# Fitting a nanobody to a helix-and-loop patch on RecX

This site on the regulatory protein RecX from Brochothrix poses a mixed chemical problem. Helices display small and mid-sized hydrophobic side chains, while the neighbouring loops put a phenylalanine and a methionine among charged residues. A binder, here a nanobody, has to cover the greasy parts without stranding polar groups away from water.

Target sequence: MKKITKIEVQKKNEERFNIYINDEFSCGVDMAVLTKLGLRKGMEVDDDLLAEMTDEETHRKAINRALVYLAVRMRSEKEIIADLQKKEYEEDAIDAALVYLRSNKFVDDNAFAKMFCRTMVNTTLKGPQLIIRELRQKGIAENDIEEALTYFTDELHDEHLYKVLHKVARTQHNVSQVKLKQKLQTTVMVKGYYGNKDVLESVLQEFVSDEEEADALKLQYEKFERKFSKYKGYEQKSKIIKGLMQKGFKYEAIQNMLADLDEEY

Starting nanobody: QVQLQESGGGLVQAGGSLRLSCAASAALDDFPLVGWYRQAPGKERAAAAAALRGGITVAADSVKGRFTISRDNAKNTVYLQMNSLKPEDTAVYYCAARPDMLEELGYWGQGTQVTVSS

Computed backbone of the complex, before any changes:
Amino acid sequence: MKKITKIEVQKKNEERFNIYINDEFSCGVDMAVLTKLGLRKGMEVDDDLLAEMTDEETHRKAINRALVYLAVRMRSEKEIIADLQKKEYEEDAIDAALVYLRSNKFVDDNAFAKMFCRTMVNTTLKGPQLIIRELRQKGIAENDIEEALTYFTDELHDEHLYKVLHKVARTQHNVSQVKLKQKLQTTVMVKGYYGNKDVLESVLQEFVSDEEEADALKLQYEKFERKFSKYKGYEQKSKIIKGLMQKGFKYEAIQNMLADLDEEY
Amino acid sequence: QVQLQESGGGLVQAGGSLRLSCAASAALDDFPLVGWYRQAPGKERAAAAAALRGGITVAADSVKGRFTISRDNAKNTVYLQMNSLKPEDTAVYYCAARPDMLEELGYWGQGTQVTVSS
């Protein structure tokens, strides 16, 4: 026959209470637990009530942990579940936290996906395929992903793709037109874009010319000439031509350059 | 457009107390979260304490029991009472308000320096 004999507010936290059962300290509980269970002096306490007090206090601790986690940034439901699991909360406490967070509109995966996508589009040059992959990793349902990606219009896609390709092309020095195009095509895939031939060709037109190609060929020739300096005659020439063709230069352009160099006396 | 202005920072000896204030240009009841964040030299900005709608307050484990966040709705001001200060509490403290819990960006103050000497 156990009874609550005292309920005392904690000195350092007015939202927490010490519960005394038969004049002995039993546990501390949050005010929300006190209120939900209707705990009061003189109330009889059996094993079922003790278990319920413990369960509700654990649920409240999980809720508080999730709120601190959310104070740092917005989270998906999967991220909240993973954080609470890492902190070793049991499934029923995690479920209680999610019910609380949803009912108070502290979490919403549909809204999360929309804001995540908008943020990535506005602050990065990630293509839509990378954004989709990240949303999947965060546990967002495919319908919510599809809806969020409507923000990433074809116009934005092509604008951002141009910026990415232009930035990469600007760093490519002394390469053949073929290798530059290959690098840009790889960049489309790596950065998660669907591609657009018109955007690709627009960037290529800004960075390639016959003059630029010839300058790149001559510079690469000088590098291969040094690399193969231990070979002589046809053997050196053959190795140089093979190397230049592997760099994407046309055989005819190589032969014309070599003919011009022989006349440079 | 919400403006936040911090005050109350300064130099204090270890074991001492400071009270930071954050005055807002708009009613604090409209914000689901108003909080204090700090950035120590060479470290990332981290949450210290936050007040959420519904009277809910939370504090990071590193300051729990020492820092208390409170509101004065009549003055449109959020306070951070910092007790039992330690040298590791030295940081720039920022007040921030989040207009929606589902947004990554919110309104930020300019920051106030807190320095705790040993």
């Amino acid at each position: 026959m156990k009874k609550i004999t005292k309920i005392e507010v904690q000195k350092k936290n007015e939202e927490r209470f010490n519960i005394y059962i038969n004049d002995e300290f039993s546990c501390g509980v949050d005010m929300a637990v006190l209120t939900k269970l209707g705990l009061r002096k003189g109330m009889e306490v059996d094993d079922d009530l003790l278990a319920e007090m413990t369960d509700e206090e654990t649920h409240r601790k999980a809720i508080n942990r999730a709120l601190v986690y959310l104070a740092v940034r917005m989270r998906s439901e999967k991220e909240i579940i993973a954080d609470l699991q890492k902190k070793e909360y049991e499934e029923d406490a995690i479920d209680a936290a999610l019910v609380y967070l949803r009912s108070n509109k502290f979490v919403d995966d549909n809204a999360f996906a929309k804001m995540f996508c908008r943020t990535m589009v506005n602050t990065t040059l990630k293509g839509p395929q990378l954004i989709i992959r990240e949303l999947r990793q965060k546990g967002i349902a495919e319908n919510d992903i599809e809806e969020a990606l409507t923000y990433f219009t074809d116009e934005l896609h092509d604008e951002h793709l141009y910026k990415v390709l232009h930035k990469v092309a600007r760093t490519q020095h002394n390469v053949s037109q073929v290798k530059l195009k290959q690098k840009l095509q790889t960049t489309v895939m790596v950065k998660g874009y669907y591609g657009n031939k018109d955007v690709l060709e627009s960037v290529l037109q800004e960075f390639v010319s016959d003059e630029e190609e010839a300058d790149a060929l001559k510079l690469q020739y000088e590098k291969f000439e040094r690399k193969f300096s231990k070979y002589k005659g046809y053997e050196q020439k053959s190795k140089i031509i093979k190397g230049l063709m592997q760099k994407g230069f046309k055989y005819e352009a190589i032969q014309n350059m070599l003919a011009d160099l022989d006349e440079e006396y | 457009q919400v403006q936040l202005q911090e005050s109350g920072g300064g130099l204090v000896q270890a074991g001492g107390s400071l009270r930071l204030s954050c005055a807002a240009s708009a009613a604090l009841d409209d914000f689901p979260l108003v909080g204090w964040y700090r950035q120590a030299p060479g470290k990332e900005r981290a949450a210290a304490a936050a007040a959420l709608r519904g009277g809910i307050t939370v504090a990071a484990d590193s300051v729990k029991g020492r820092f208390t966040i409170s509101r004065d709705n009549a003055k449109n001001t959020v306070y951070l009472q910092m007790n039992s200060l330690k040298p590791e509490d030295t940081a720039v403290y920022y007040c921030a308000a989040r207009p929606d819990m589902l947004e990554e960006l919110g309104y930020w103050g300019q920051g106030t320096q807190v320095t705790v000497s040993s």

All structures and binding outcomes here come from computation, not measurement. Numbering runs sequentially along each chain, with no antibody scheme.

At the start, the nanobody's Leu33 and Tyr37 meet target Ala71, its Val58 covers target Leu67 and Val68, and its Leu52, Arg53 and Met101 gather around target Phe106. Each candidate is made from, and compared with, the best design so far, called the baseline.

## CDR2 and CDR3

The complex with the candidate bearing I56L and R98M is likely far looser than with the baseline. Nanobody Ile56 only grazes target Arg60, Leu67 and Tyr100, whereas Arg98 hydrogen-bonds to the backbone of target Leu70, Ala71 and Val72. The candidate has no reliable docked position. Methionine cannot donate those bonds, a plausible cause, though the substitutions are not separated.

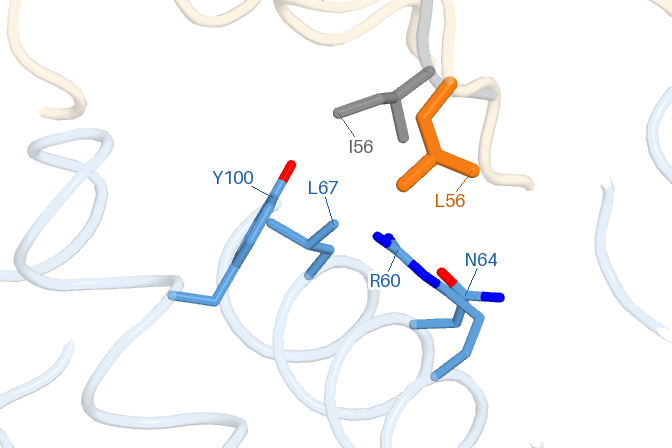
I56L near target Arg60, Asn64, Leu67 and Tyr100, with the old side chain gray, the new one orange and target residues blue. These views use one predicted model apiece and draw its polar contacts as dashes; the text counts only contacts that most of the models share.

Together, E103S and E104N are a predicted gain for binding. Nanobody Glu104 rests against target Met74; asparagine keeps that contact and adds a hydrogen bond to the Met74 backbone. Position 103 skims target Met74 and Met115 either way, while nanobody Arg53 and Leu102 stop packing against target Phe106 and Ala111, respectively. The new bond or the removal of charge beside methionines may help, but neither substitution can claim sole credit. Both enter the baseline.

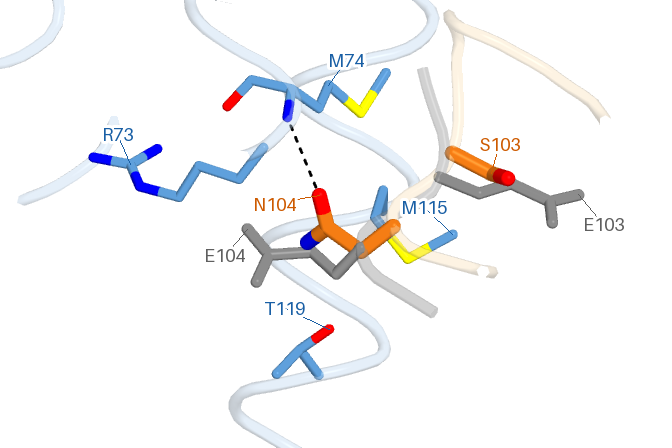
E103S and E104N with target Arg73, Met74, Met115 and Thr119.

With R53S, the nanobody's predicted hold is neither tighter nor looser. Arg53 has no lasting target contact in this baseline, and serine makes none either, so the arginine is kept.

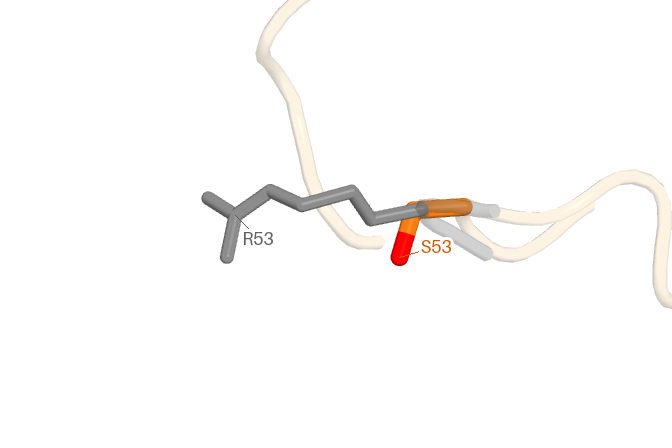
R53S, with no target residue close enough to draw.

## Around the target's Phe106 loop

The candidate carrying P32Q likely forms a tighter complex than the baseline. Pro32 in CDR1 makes no steady contact, but glutamine lies against target Phe106. Its longer, more flexible side chain presumably supplies the reach. Gln32 is carried forward.

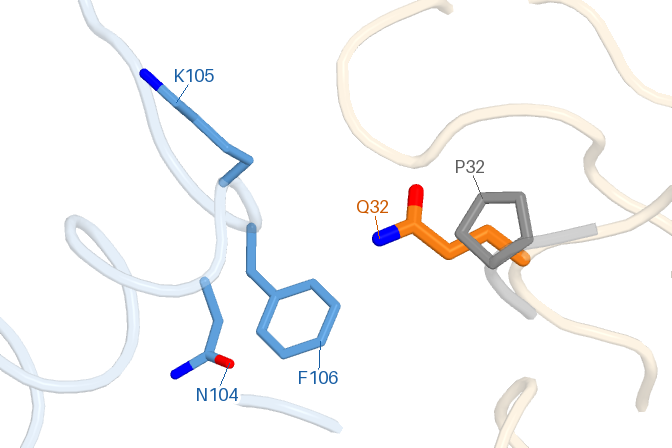
P32Q beside target Asn104, Lys105 and Phe106.

L102I is a large predicted loss for binding. Nanobody Leu102 nestles against target Lys105, Val107 and Asp108; isoleucine keeps only Val107 and Asp108. A new hydrogen bond from nanobody Gln32 to the backbone of target Asn104 does not compensate. Since the two side chains are isomers, shape is the likely issue, and leucine stays.

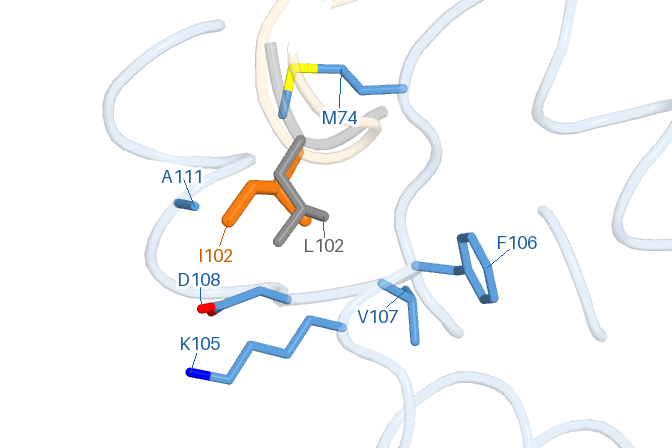
L102I among target Met74, Lys105, Phe106, Val107, Asp108 and Ala111.

Combining Q32E with P99E leaves the modelled grip about the same. Glutamate at nanobody position 32 still leans on target Phe106, and position 99 has no stable contact before or after. Nanobody Val58 loses its contact with target Asn64, and Arg98 its bond to target Ala71, with no evident net cost. Neither substitution is kept.

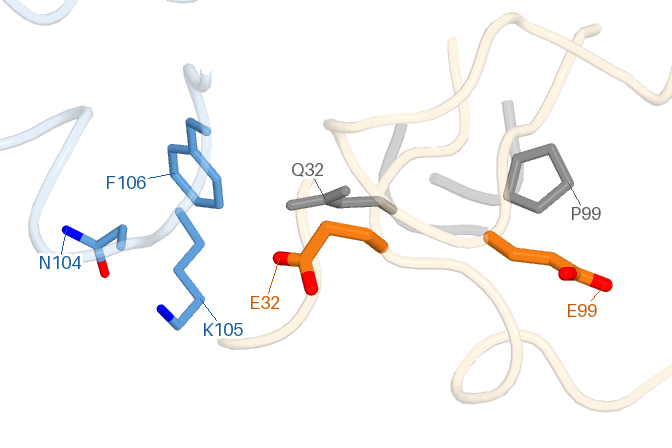
Q32E and P99E, with target Asn104, Lys105 and Phe106.

## The target helix around Ala71 and its surroundings

With L33R, the complex is likely much looser than with the baseline. Nanobody Leu33 sits against target Ala71, and with arginine no convincing binding geometry emerges. A long, charged side chain probably suits this small nonpolar surface poorly, so leucine remains.

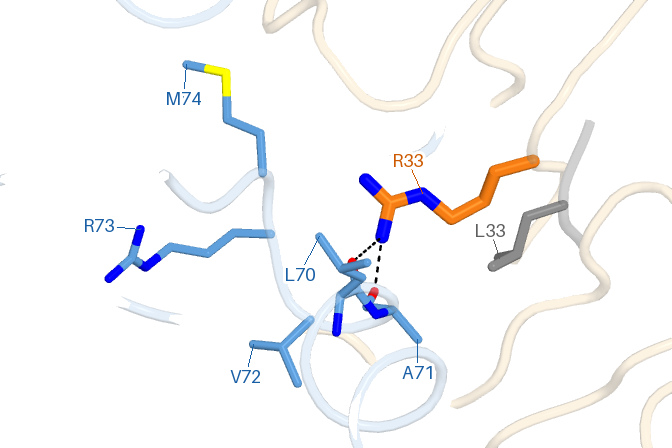
L33R beside target Leu70, Ala71, Val72, Arg73 and Met74.

D100S is predicted to be binding-neutral. Neither aspartate nor serine at this CDR3 position touches the target consistently, which may be why the charge matters little. The baseline stands.

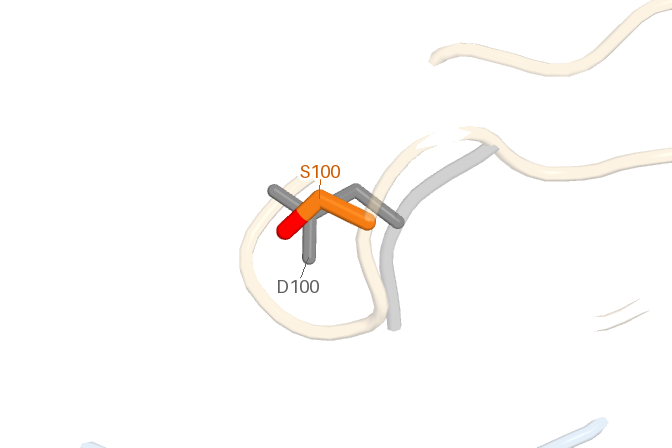
D100S, with no target residue near enough to show.

R98I makes the predicted hold far looser. In this baseline, nanobody Arg98 hydrogen-bonds to the backbone of target Leu70 and Ala71 and lies along Arg73; isoleucine keeps none of this. New bonds from nanobody Gln32 to the backbone of target Asn104 and Lys105 do not rescue it. Arginine probably serves by donating to carbonyls exposed at the helix end, which neither isoleucine nor the earlier methionine can do. It stays.

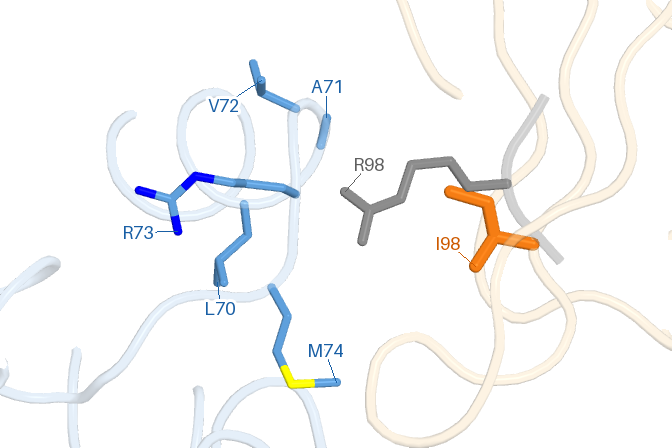
R98I next to target Leu70, Ala71, Val72, Arg73 and Met74.

The candidate with V58T and L102P likely forms a far looser complex. In the baseline, nanobody Val58 covers target Asn64, Leu67 and Val68, and Leu102 fits against target Lys105, Val107 and Asp108. The candidate cannot be placed on the target with confidence. Threonine brings a hydroxyl to a largely greasy patch, while proline shortens the side chain and constrains the loop. Either could be responsible, and both are dropped.

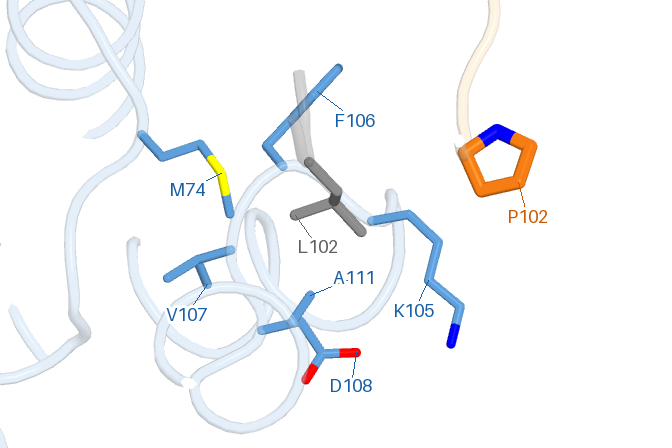
L102P, with the variant laid onto the earlier design's pose, near target Met74, Lys105, Phe106, Val107, Asp108 and Ala111.

## The rim of the interface

D29S plus S103T is binding-neutral in the prediction. Nanobody position 29 has no steady contact with either side chain. Threonine at 103 brushes target Met74, where serine also brushes Met115. Nanobody Gln32 again gains a bond to the backbone of target Asn104 without a net benefit, and the pair is set aside.

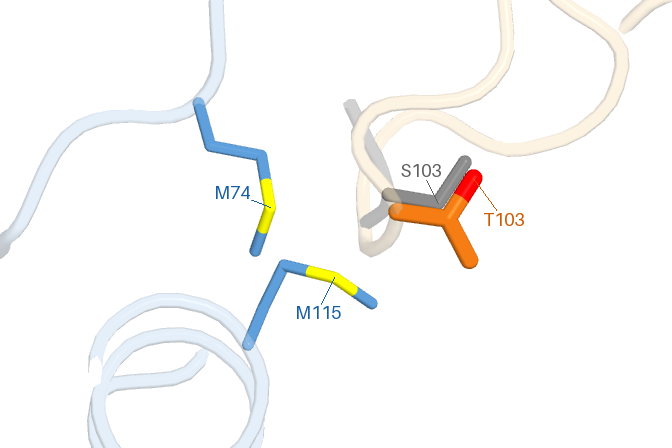
S103T near target Met74 and Met115.

A59N neither tightens nor loosens the expected hold. Alanine and asparagine at this CDR2 position both make only glancing contact with target Val68, so the amide apparently finds nothing useful to do. Alanine stays.

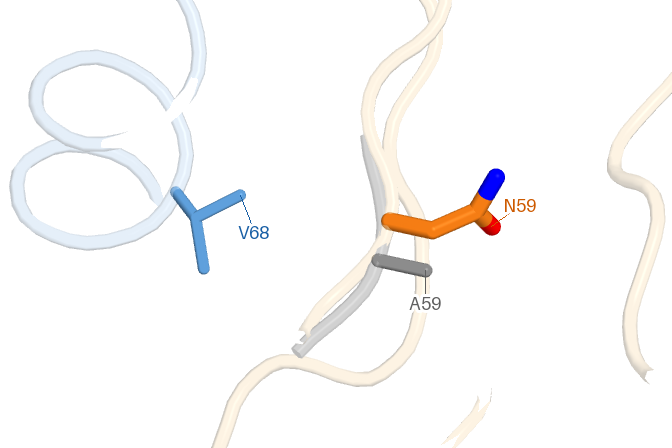
A59N beside target Val68.

## CDR3 across the helix and loops

The complex with G106F is likely tighter than with the baseline. Nanobody Gly106 has no steady contact, and the new ring only skims target Ala71 and Val72. Elsewhere, nanobody Leu102 gains packing against the target's Phe106, and nanobody Asn104 against target Arg73. Meanwhile, nanobody Gln32 leaves target Phe106, and Arg98 loses its bond to target Ala71. The benefit may be indirect, with a bulky residue settling CDR3 differently than flexible glycine does. G106F joins the baseline.

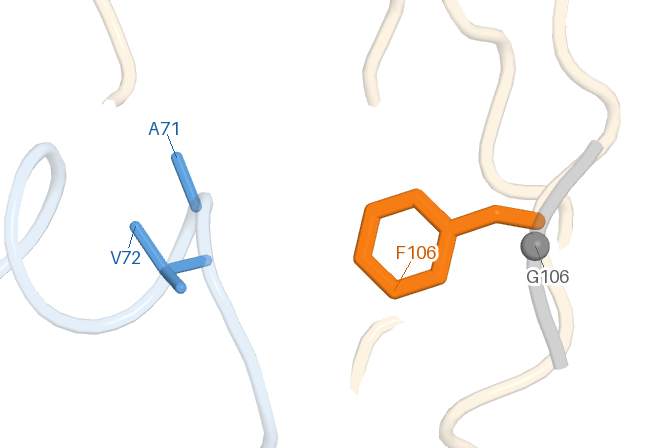
G106F near target Ala71 and Val72.

S103N is expected to be binding-neutral. Nanobody Ser103 grazes target Met74, asparagine grazes Met115 as well, and nanobody Arg98 stops packing against target Arg73. As with threonine, the contact seems too light to matter, and serine is retained.

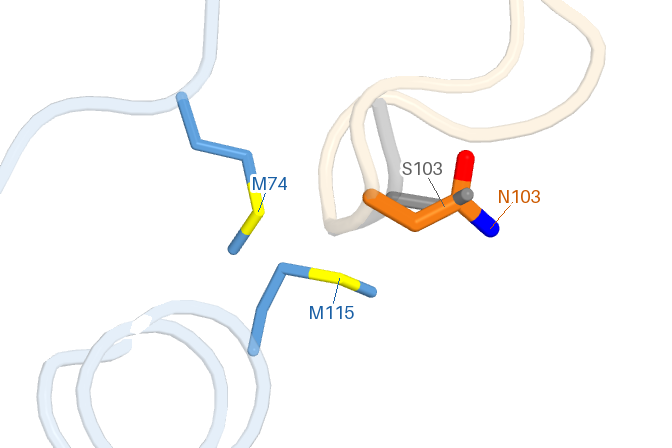
S103N with target Met74 and Met115.

L102F loosens the predicted hold sharply. Nanobody Leu102 now packs against target Lys105, Phe106, Val107 and Asp108, and phenylalanine extends this to Met74 and Ala111. However, nanobody Asn104 loses its packing with target Arg73 and Met74, and nanobody Leu52 with target Leu67. The ring may wedge its neighbours away. Together with the isoleucine result, this suggests that the spot needs leucine's particular shape, so Leu102 stays.

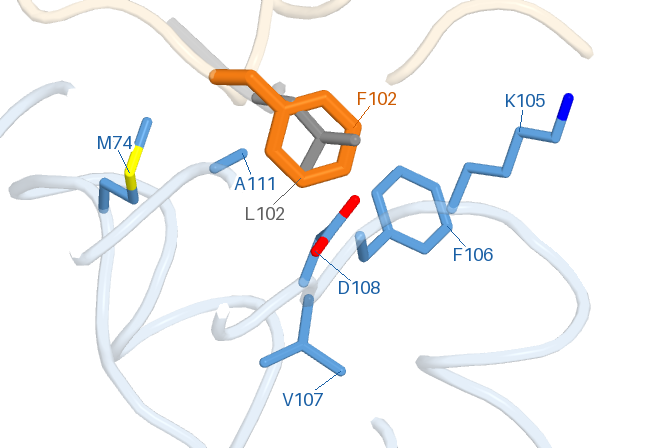
L102F among target Met74, Lys105, Phe106, Val107, Asp108 and Ala111.

With F106M, the complex is likely no different in strength from the baseline's. Methionine at nanobody position 106 touches target Ala71 and Val72 as lightly as phenylalanine does, suggesting that bulk matters more here than aromaticity. Phenylalanine is kept.

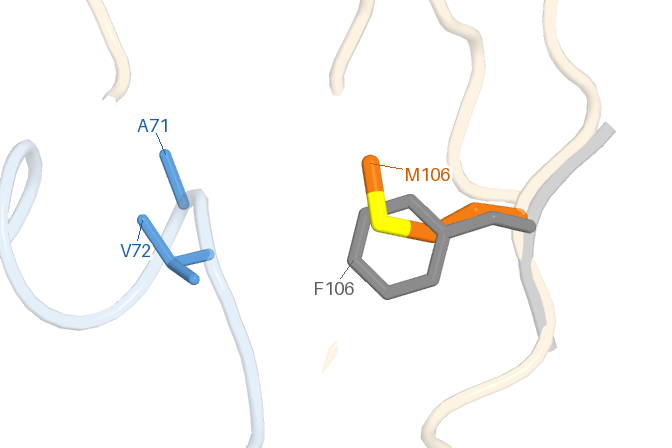
F106M near target Ala71 and Val72.

## What this target wants

The best design carries P32Q, E103S, E104N and G106F. It is predicted to bind far better than the starting nanobody, though confidence in its modelled interface is only moderate.

Final nanobody: QVQLQESGGGLVQAGGSLRLSCAASAALDDFQLVGWYRQAPGKERAAAAAALRGGITVAADSVKGRFTISRDNAKNTVYLQMNSLKPEDTAVYYCAARPDMLSNLFYWGQGTQVTVSS

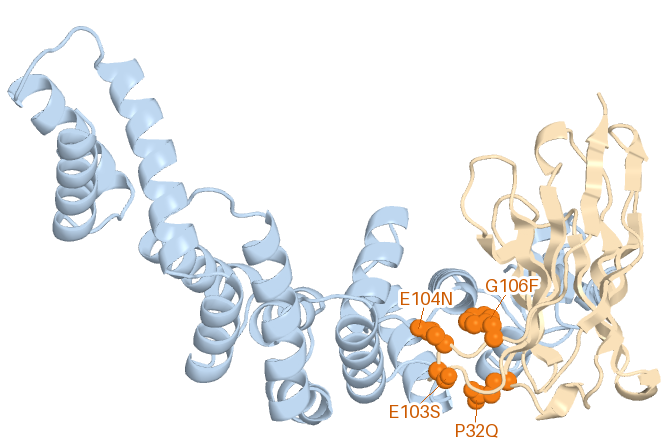
The whole final complex, with the target pale blue, the nanobody pale orange and side chains that differ from the start as orange spheres.

The predictions favor a hydrophobic core supported by hydrogen bonds to the target's backbone. Along the helix, that means nanobody Leu33 on target Ala71, Val58 on target Asn64, Leu67 and Val68, and Arg98 bonding to the backbone of target Leu70. Against the target loop from Lys105 to Asp108, they favor leucine at nanobody position 102. Nanobody Tyr37 bonds to the backbone of target Ala71, and Leu52 and Met101 flank target Phe106, but substitutions at these three are untested.

Around that core, the predictions favor asparagine at nanobody position 104, bonded to the backbone of target Met74 and paired with a small neutral polar residue at 103. They also prefer a bulky hydrophobic residue to glycine at nanobody position 106, and glutamine to proline at 32, although its packing against target Phe106 does not persist in the final model. Nanobody positions 29, 53, 59, 99 and 100 appear tolerant of the substitutions tried.

The changes they disfavor are arginine at nanobody position 33, a nonpolar replacement for Arg98, and a beta-branched or aromatic replacement for Leu102, even one that touches more of the target.